Shaping a nanobody against the ribosomal silencing factor RsfS

The nanobody covers a surface of RsfS, from Pseudomonadota, that runs from a set of beta strands across a neighbouring loop to the leucine-rich C-terminal end of the chain. Much of it is hydrophobic, with serines and acidic residues interspersed. All structures and binding effects here come from computation rather than measurement.

The target sequence is: MKNPPILAEQQTALAKTTLDDRKAENIVAINLVGKSSMAEAMLIATGTSRTHVLSLAEYTMQALKEAGAQIHGVEGTENGEWVLIDTGDIIVHIFQEEARELYRLDRLWAVNFDEPTDDEQLDLTANL

The starting nanobody, numbered sequentially rather than by an antibody scheme, is: QVQLAESGGGLVQAGGSLRLSCAASGRLISLATIGWFRQAPGKERDFVAGIQVLLDNIYYADSVKGRFTITRDNYKNTLYLQMDSLKPEDTAVYYCKGYRLVYPRGGDPYVWGQGTLVTVSS

A model of the two together, with the target as the first chain:
């Protein structure tokens, strides 16, 4: 019997639990409902090494698939410094611990939704 | 890393239409923004139209508002530029440009396509 489709909230909770169980650090969930047509939530987590990042990504994707979510895309598995998982309903980012990019990504999204700044090298508007 | 490739350029009569495509080698969601620029001979590269990928905010240069329409196909990871009511002034090489959401420290956040030529004849 196939698993029924699951909602973005359930996917978020499952991904968060999986990441926590596998010892991801600094797990952050961002609500995108009403702000994006691409996803309802975004999770950001940190792994302590390339191997840990790749392991977190693998376990998270496996858990989501088993619960009935679809994996529409995966980026970054070739080097393990950053992995993006896109289910069509949620986005999961997993960064290596040493990478300043996780902290900058958190600031990037906060700036994007509230008040963009130049010191983030952000060009998230039409000022491409 | 995502790369971009433009297609769809060509020769068209004034008043005509043309549709440009920008195919991404990966997921569009890995870009913070993506858009179109153009460069006419001897001129600076000018912004044409762009979209904030996550938030769906679309922006147009004043010179193309009402004539050009940006759309995308998230399944195909492709950005489109529908160009209607074309004028000789629209003649240029059109480039697709993306800003990477995450990039290695010290790396280049921008990605450019190779360009596609649009020629609008009188």
């Amino acid at each position: 019997m196939k698993n029924p489709p699951i909602l973005a909230e359930q996917q978020t909770a499952l991904a968060k639990t999986t990441l926590d169980d596998r010892k991801a650090e600094n797990i952050v969930a961002i609500n995108l409902v009403g702000k994006s047509s691409m996803a309802e939530a975004m999770l950001i987590a940190t792994g302590t090494s390339r191997t840990h990042v790749l392991s977190l990504a693998e376990y998270t994707m496996q858990a989501l698939k088993e619960a009935g979510a679809q994996i529409h895309g995966v980026e970054g598995t070739e080097n393990g410094e950053w992995v993006l998982i896109d289910t069509g309903d949620i986005i999961v980012h997993i960064f290596q611990e040493e990478a300043r990019e996780l902290y900058r990504l958190d600031r990037l999204w906060a700036v994007n939704f509230d008040e963009p700044t130049d010191d983030e090298q952000l060009d998230l508007t039409a000022n491409l | 890393q995502v790369q971009l490739a433009e297609s769809g350029g060509g020769l068209v009569q004034a008043g005509g239409s043309l549709r440009l495509s920008c195919a991404a080698s990966g997921r569009l969601i890995s870009l913070a923004t993506i858009g179109w620029f153009r460069q006419a001979p001897g001129k600076e590269r000018d912004f044409v139209a762009g979209i904030q990928v996550l938030l769906d905010n679309i922006y147009y240069a004043d010179s193309v508002k009402g004539r050009f329409t940006i759309t995308r196909d998230n399944y195909k990871n492709t950005l489109y530029l529908q160009m209607d009511s074309l004028k000789p002034e629209d003649t240029a090489v059109y480039y697709c440009k993306g800003y990477r959401l995450v990039y290695p420290r010290g790396g280049d956040p921008y990605v450019w396509g190779q360009g596609t030529l649009v020629t609008v004849s009188s």

Each round changes the best nanobody so far, which we call the reference.

1. Tyr103→Phe removes the hydroxyl from a CDR3 residue that only grazes target Glu101. For this variant, we'd expect binding on par with the reference's, so the tyrosine stays. The pose shifts, and the phenylalanine rests against the target's own Tyr103. The hydroxyl apparently contributes little.

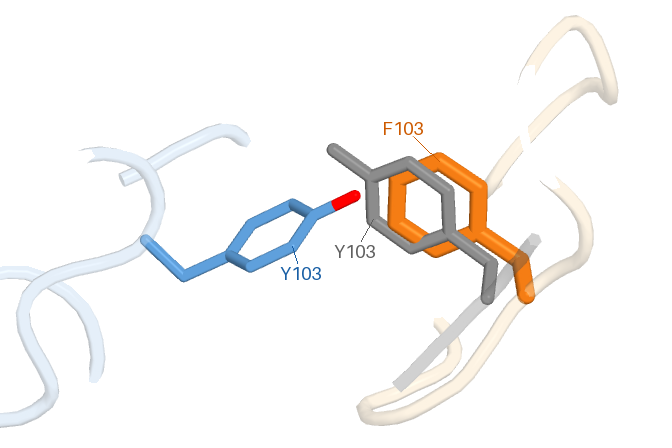
Tyr103→Phe beside target Tyr103, with the old binder laid onto the new pose, the old side chain gray, the new one orange and the target residue blue. Only one of the repeated predictions is pictured each time, with dashes for its possible hydrogen bonds; the text counts only contacts that most of the models share.

2. Thr33→Lys puts a long, charged side chain in CDR1, where threonine lies against target Leu124 and Leu128. In the prediction, this renders the binder neither more nor less potent, and it is not kept. Lysine holds only target Leu124, while in a shifted pose binder Phe47 reaches that leucine and binder Val53 meets target Met38. Gains and losses may simply cancel.

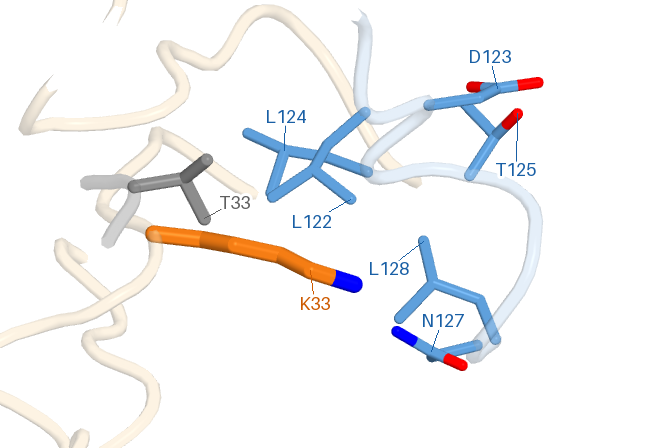
Thr33→Lys with target Leu124, Leu128 and their neighbours.

3. Ile34→Met alters a CDR1 residue that brushes target Leu128. With it installed, the nanobody is predicted to be a superior binder, and it becomes the reference. Methionine touches that leucine just as lightly, but the pose shifts, bringing binder Phe47, Gln52 and Tyr59 against target Thr125, Leu122 and Leu124, respectively. The benefit is probably indirect, arising from how the nanobody is seated.

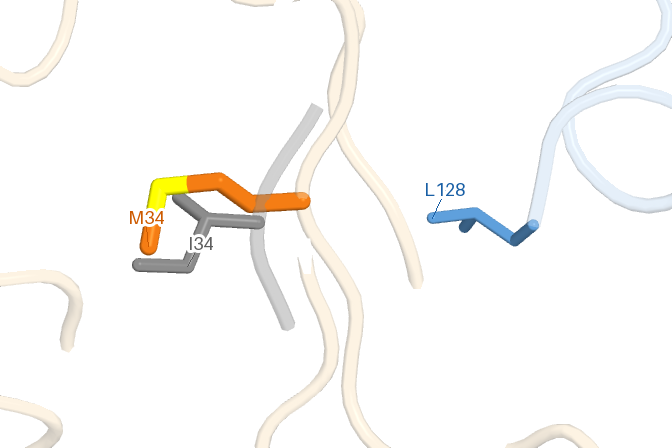
Ile34→Met beside target Leu128.

4. Ile29→Phe introduces a ring where the CDR1 isoleucine nestles among target Met38, Asp86 and Ile91. The change seems to hurt predicted binding badly and is dropped. The complex cannot be modelled reliably, so there are no new contacts to read. A rigid phenyl ring may need more room than this site offers.

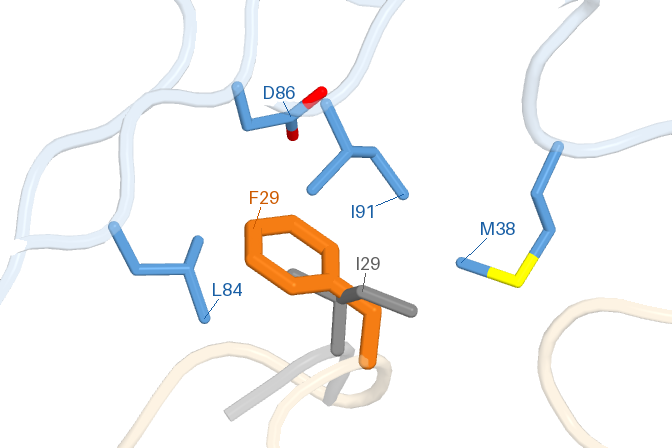
Ile29→Phe with target Met38, Leu84, Asp86 and Ile91.

5. Gly35→Trp adds the largest side chain to a CDR1 position that scarcely reaches target Leu128. We'd expect weaker binding than the reference's, so glycine stays. The tryptophan does lie against that leucine and hydrogen-bonds to the backbone of target Leu124. However, binder Thr33 and Gln52 lose packing contacts, and binder Asp56 loses its bond to the backbone of target Ser37. The bulk seems to disturb more than it adds.

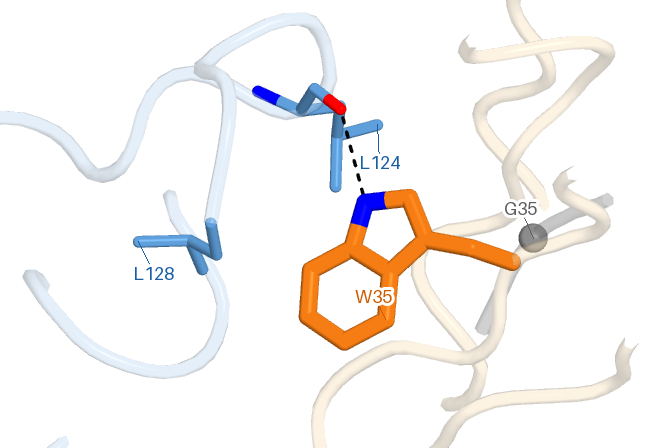
Gly35→Trp with target Leu124 and Leu128.

6. Leu54→Phe enlarges a CDR2 residue that sits against target Met42 and Trp109 and makes a backbone hydrogen bond to target Ser36. As modelled, this renders the binder far less potent, and it is discarded. No trustworthy arrangement of the two proteins emerges. A flat ring plausibly fits poorly in a space that suits branched leucine.

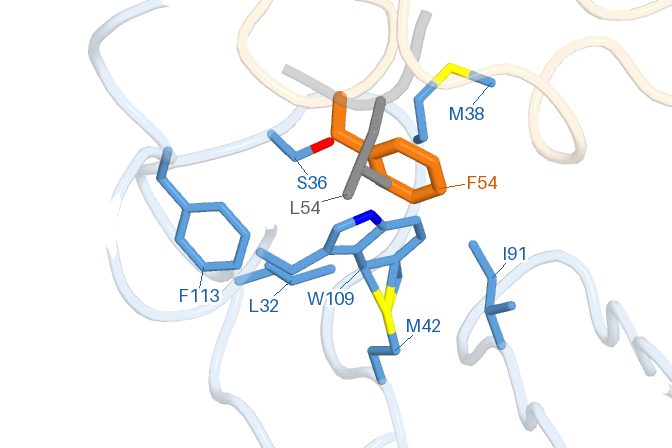
Leu54→Phe among target Leu32, Ser36, Met42 and Trp109.

7. Leu54→Tyr places a hydroxyl-bearing ring at the same spot, where leucine meets target Met42 and Trp109. The result is predicted to be a greatly inferior binder, and leucine remains. Its placement on the target is again uncertain. The hydroxyl offers no rescue, which points to the ring's size or shape as the likely trouble.

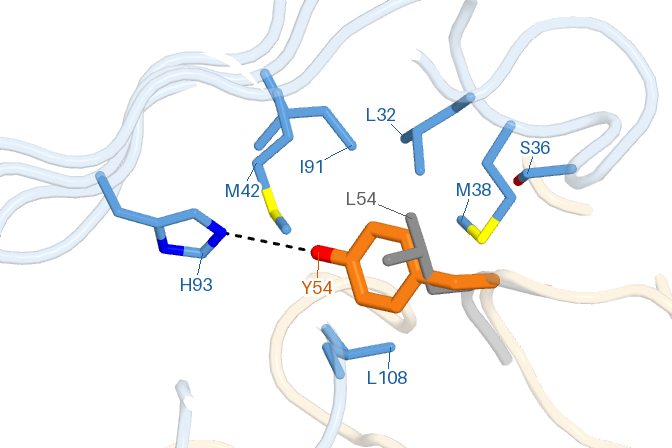
Leu54→Tyr among target Leu32, Ser36, Met42 and Leu108.

8. Val53→Ala trims the adjacent CDR2 residue, which leans on target Met38. This appears to do severe harm to computed binding, so valine is retained. The model gives no dependable pose. Valine's two methyl groups may be needed to cover the methionine, or its branching may steady the loop that presents binder Leu54.

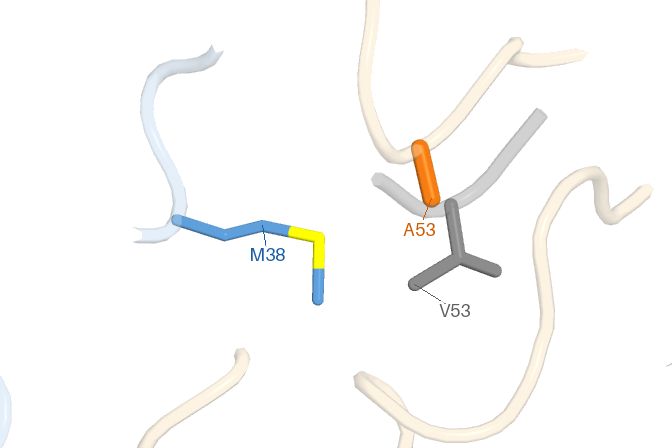
Val53→Ala beside target Met38.

9. Leu54→Met offers a flexible, unbranched chain in place of the leucine against target Met42 and Trp109. We'd expect this variant to bind more weakly than the reference, though the loss is smaller than with either ring, and it is set aside. It too cannot be placed with confidence. Hydrophobicity alone seems insufficient here, and leucine's compact shape probably matters.

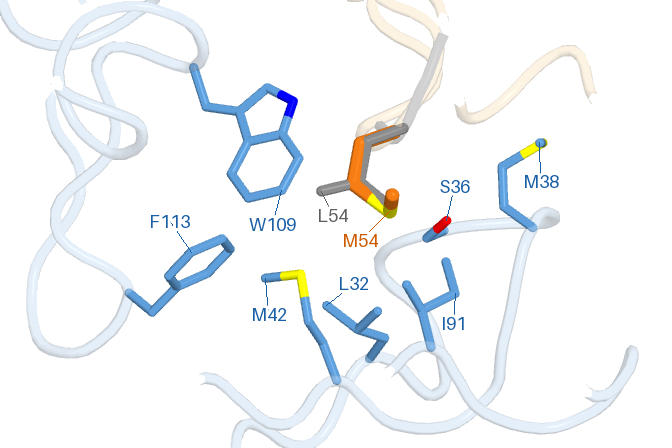
Leu54→Met among target Leu32, Ser36, Met42 and Trp109.

10. Ile29→Leu moves the branch point of the side chain touching target Met38, Asp86 and Ile91. This leaves the binder's predicted potency about where it was, and the reference stands. Leucine keeps the same partners, with some contacts traded elsewhere. The site apparently has no need for isoleucine's exact shape.

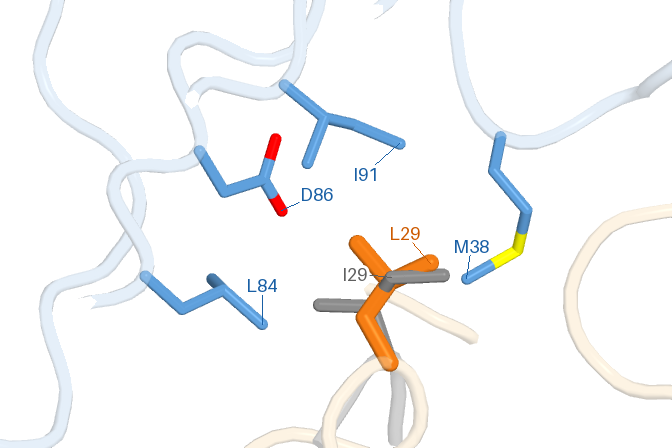
Ile29→Leu with target Met38, Leu84, Asp86 and Ile91.

11. Arg105→Lys shortens a CDR3 residue that forms a salt bridge with target Glu81, while preserving its charge. With lysine installed, the nanobody is computed to be an equivalent binder, so arginine stays. Lysine only skims target Glu81 and Tyr103. The salt bridge seems to be worth little, as is common when water competes for both charges.

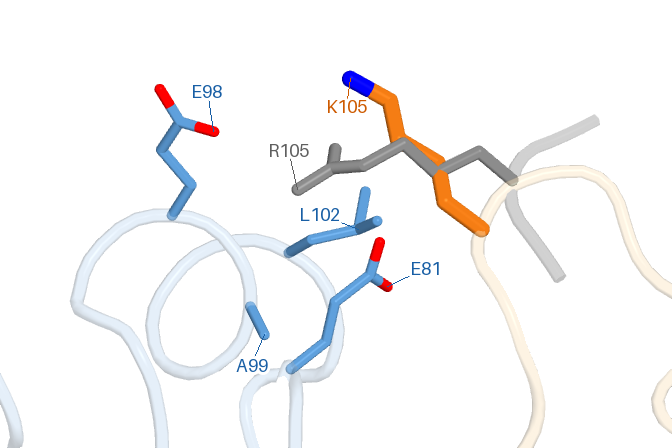
Arg105→Lys with target Glu81, Glu98, Ala99 and Leu102.

12. Gly50→Tyr/Leu54→Phe adds two rings to CDR2, replacing a glycine in faint contact with target Leu124 and Leu128 and the leucine against target Met42 and Trp109. The pair seems to hurt modelled binding greatly and is rejected. No reliable pose is found. Leu54→Phe was very damaging alone and could account for the loss, so we cannot judge the tyrosine.

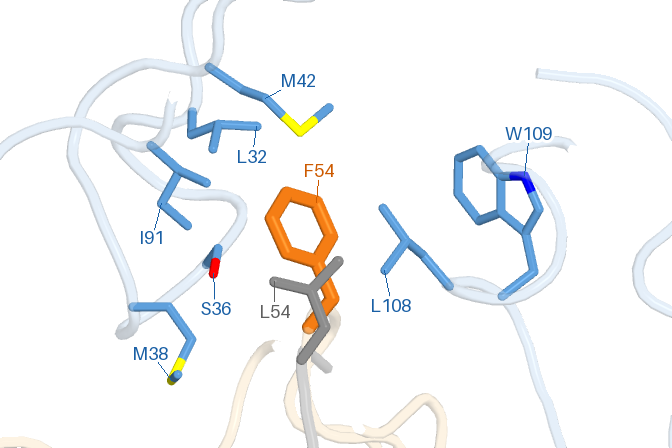
Leu54→Phe in the double variant, with target Leu32, Ser36, Met42 and Trp109.

13. Tyr99→Arg/Val102→Pro changes two CDR3 residues, the tyrosine resting on target Leu108 and the valine on target Trp82. For this variant, we'd expect stronger binding than the reference's, and both changes are carried forward. Arginine merely grazes target Asn127, whereas proline fits against target Glu75, Trp82 and Leu84. Binder Tyr103 joins it on that tryptophan, and binder Arg105 trades its salt bridge to target Glu81 for a backbone hydrogen bond. Proline may stiffen the loop in a shape that suits these strands, but neither change is tested alone, so the credit belongs to the pair.

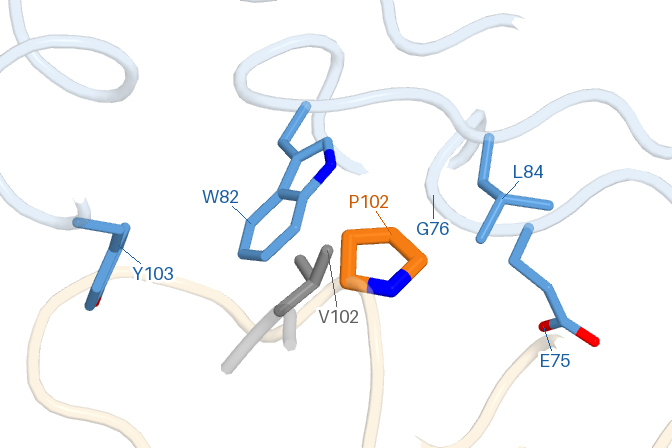
Val102→Pro in the double variant, with target Glu75, Trp82 and Leu84.

14. Ala32→Phe/Leu55→Tyr enlarges a CDR1 alanine that lightly touches target Leu108 and Trp109 and a CDR2 leucine lying along target Lys35. Together they render the binder much less potent in the prediction, and neither is kept. Yet phenylalanine packs against target Leu108, Trp109, Leu122 and Asn127, while tyrosine keeps the lysine contact and hydrogen-bonds to the backbone of target Trp109. Meanwhile, binder Leu54 comes away from target Leu32 and Met42. Unseating that sensitive leucine may outweigh the gains, though we cannot say which change is responsible.

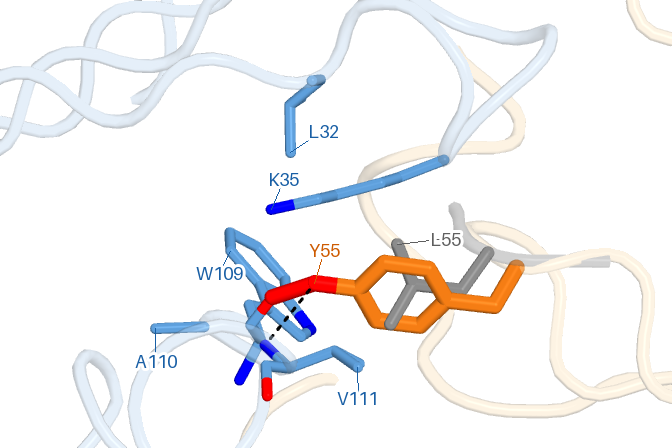
Leu55→Tyr in the double variant, with target Lys35, Trp109 and Val111.

15. Ile29→Ser substitutes a small polar residue for the isoleucine among target Met38, Asp86 and Ile91. With serine installed, the nanobody is expected to prove a superior binder, and it becomes the reference. Serine hydrogen-bonds to target Asp86 and still touches target Ile91, while binder Leu28 takes over the contact with target Met38. A hydroxyl is probably a better neighbour for the carboxylate than the hydrocarbon of isoleucine, leucine or phenylalanine.

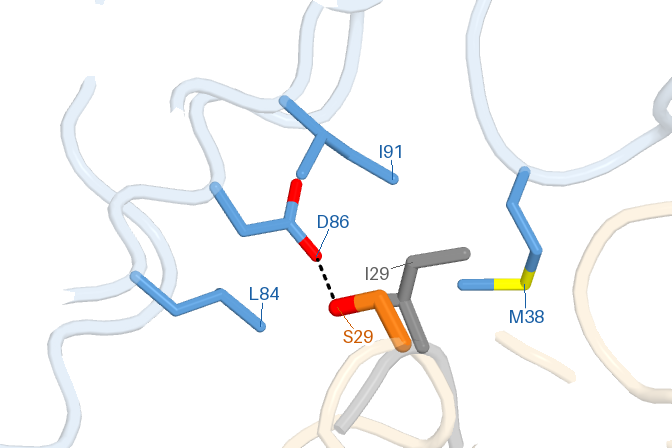
Ile29→Ser with target Met38, Leu84, Asp86 and Ile91.

16. Pro104→Thr frees the backbone at a CDR3 position in glancing contact with target Glu81 and Tyr103. The change seems to do nothing to predicted binding and is not adopted. Threonine just reaches target Asn79. Binder Tyr103 and Arg105 lose their backbone hydrogen bonds to target Tyr103, perhaps offset by new packing against target Leu124 and Asn127.

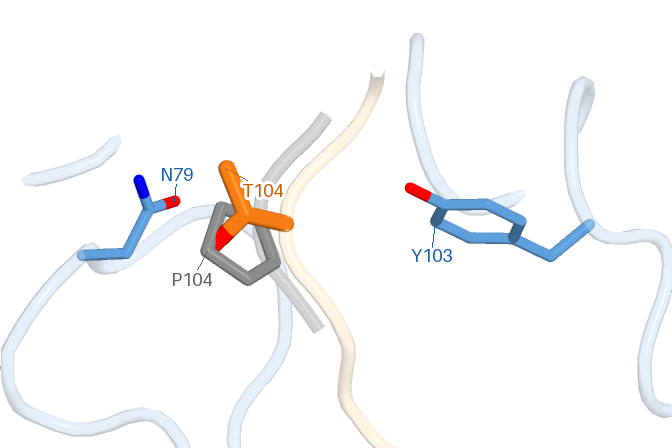
Pro104→Thr with target Asn79 and Tyr103.

17. Tyr110→His puts a smaller ring at a CDR3 position that hardly touches target Asn127. We'd expect binding on par with the reference's, so tyrosine stays. Histidine only brushes target Asn127 and Leu128, suggesting that neither ring does much at this edge of the interface.

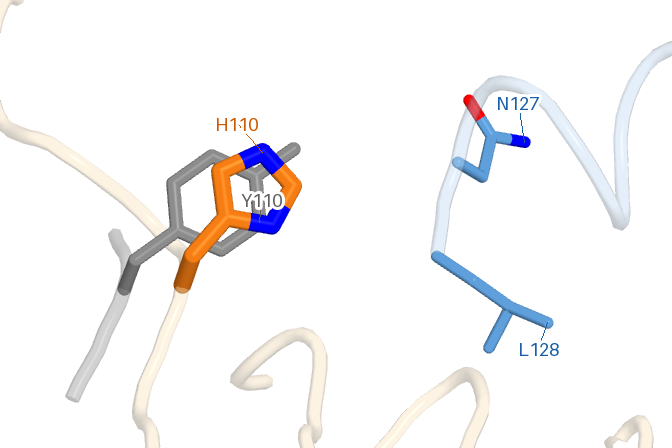
Tyr110→His with target Asn127 and Leu128.

The best design overall comes from round 15 and carries Ile29→Ser/Ile34→Met/Tyr99→Arg/Val102→Pro. It is predicted to bind far better than the starting nanobody, with moderate confidence in the modelled interface.

Its sequence is: QVQLAESGGGLVQAGGSLRLSCAASGRLSSLATMGWFRQAPGKERDFVAGIQVLLDNIYYADSVKGRFTITRDNYKNTLYLQMDSLKPEDTAVYYCKGRRLPYPRGGDPYVWGQGTLVTVSS

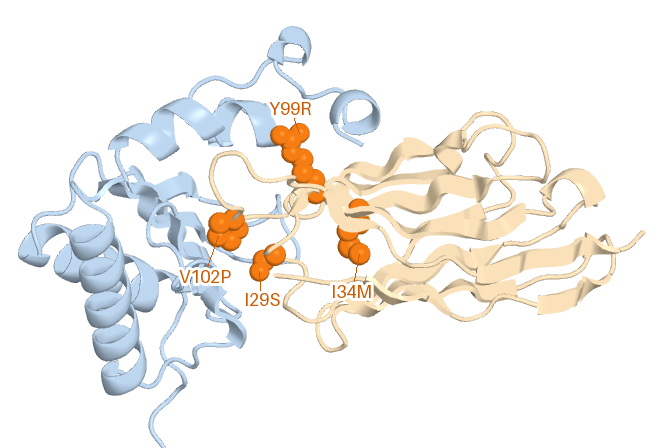
The final complex, with the target pale blue, the binder pale orange and the side chains that differ from the start as orange spheres.

Against this target, the predictions favor branched aliphatic residues in CDR2, with binder Val53 on target Met38 and binder Leu54 among target Leu32, Met42 and Trp109. Beside them, binder Asp56, Arg72 and Asn74 hydrogen-bond to target Ser37, though no round varies them. In CDR1, the preference is for a small hydrogen-bond donor at position 29, facing target Asp86, and methionine at 34. In CDR3, it is for Arg99 together with Pro102, the proline and its neighbours covering target Trp82.

The swaps tried at binder positions 33, 103, 104, 105 and 110 make little predicted difference. The predictions argue against shrinking binder Val53, replacing binder Leu54 with a ring or methionine, and adding aromatic bulk at 29, at 35, or at 32 and 55 together. Extra contacts from a large side chain seem a poor trade when they disturb the fit of CDR2.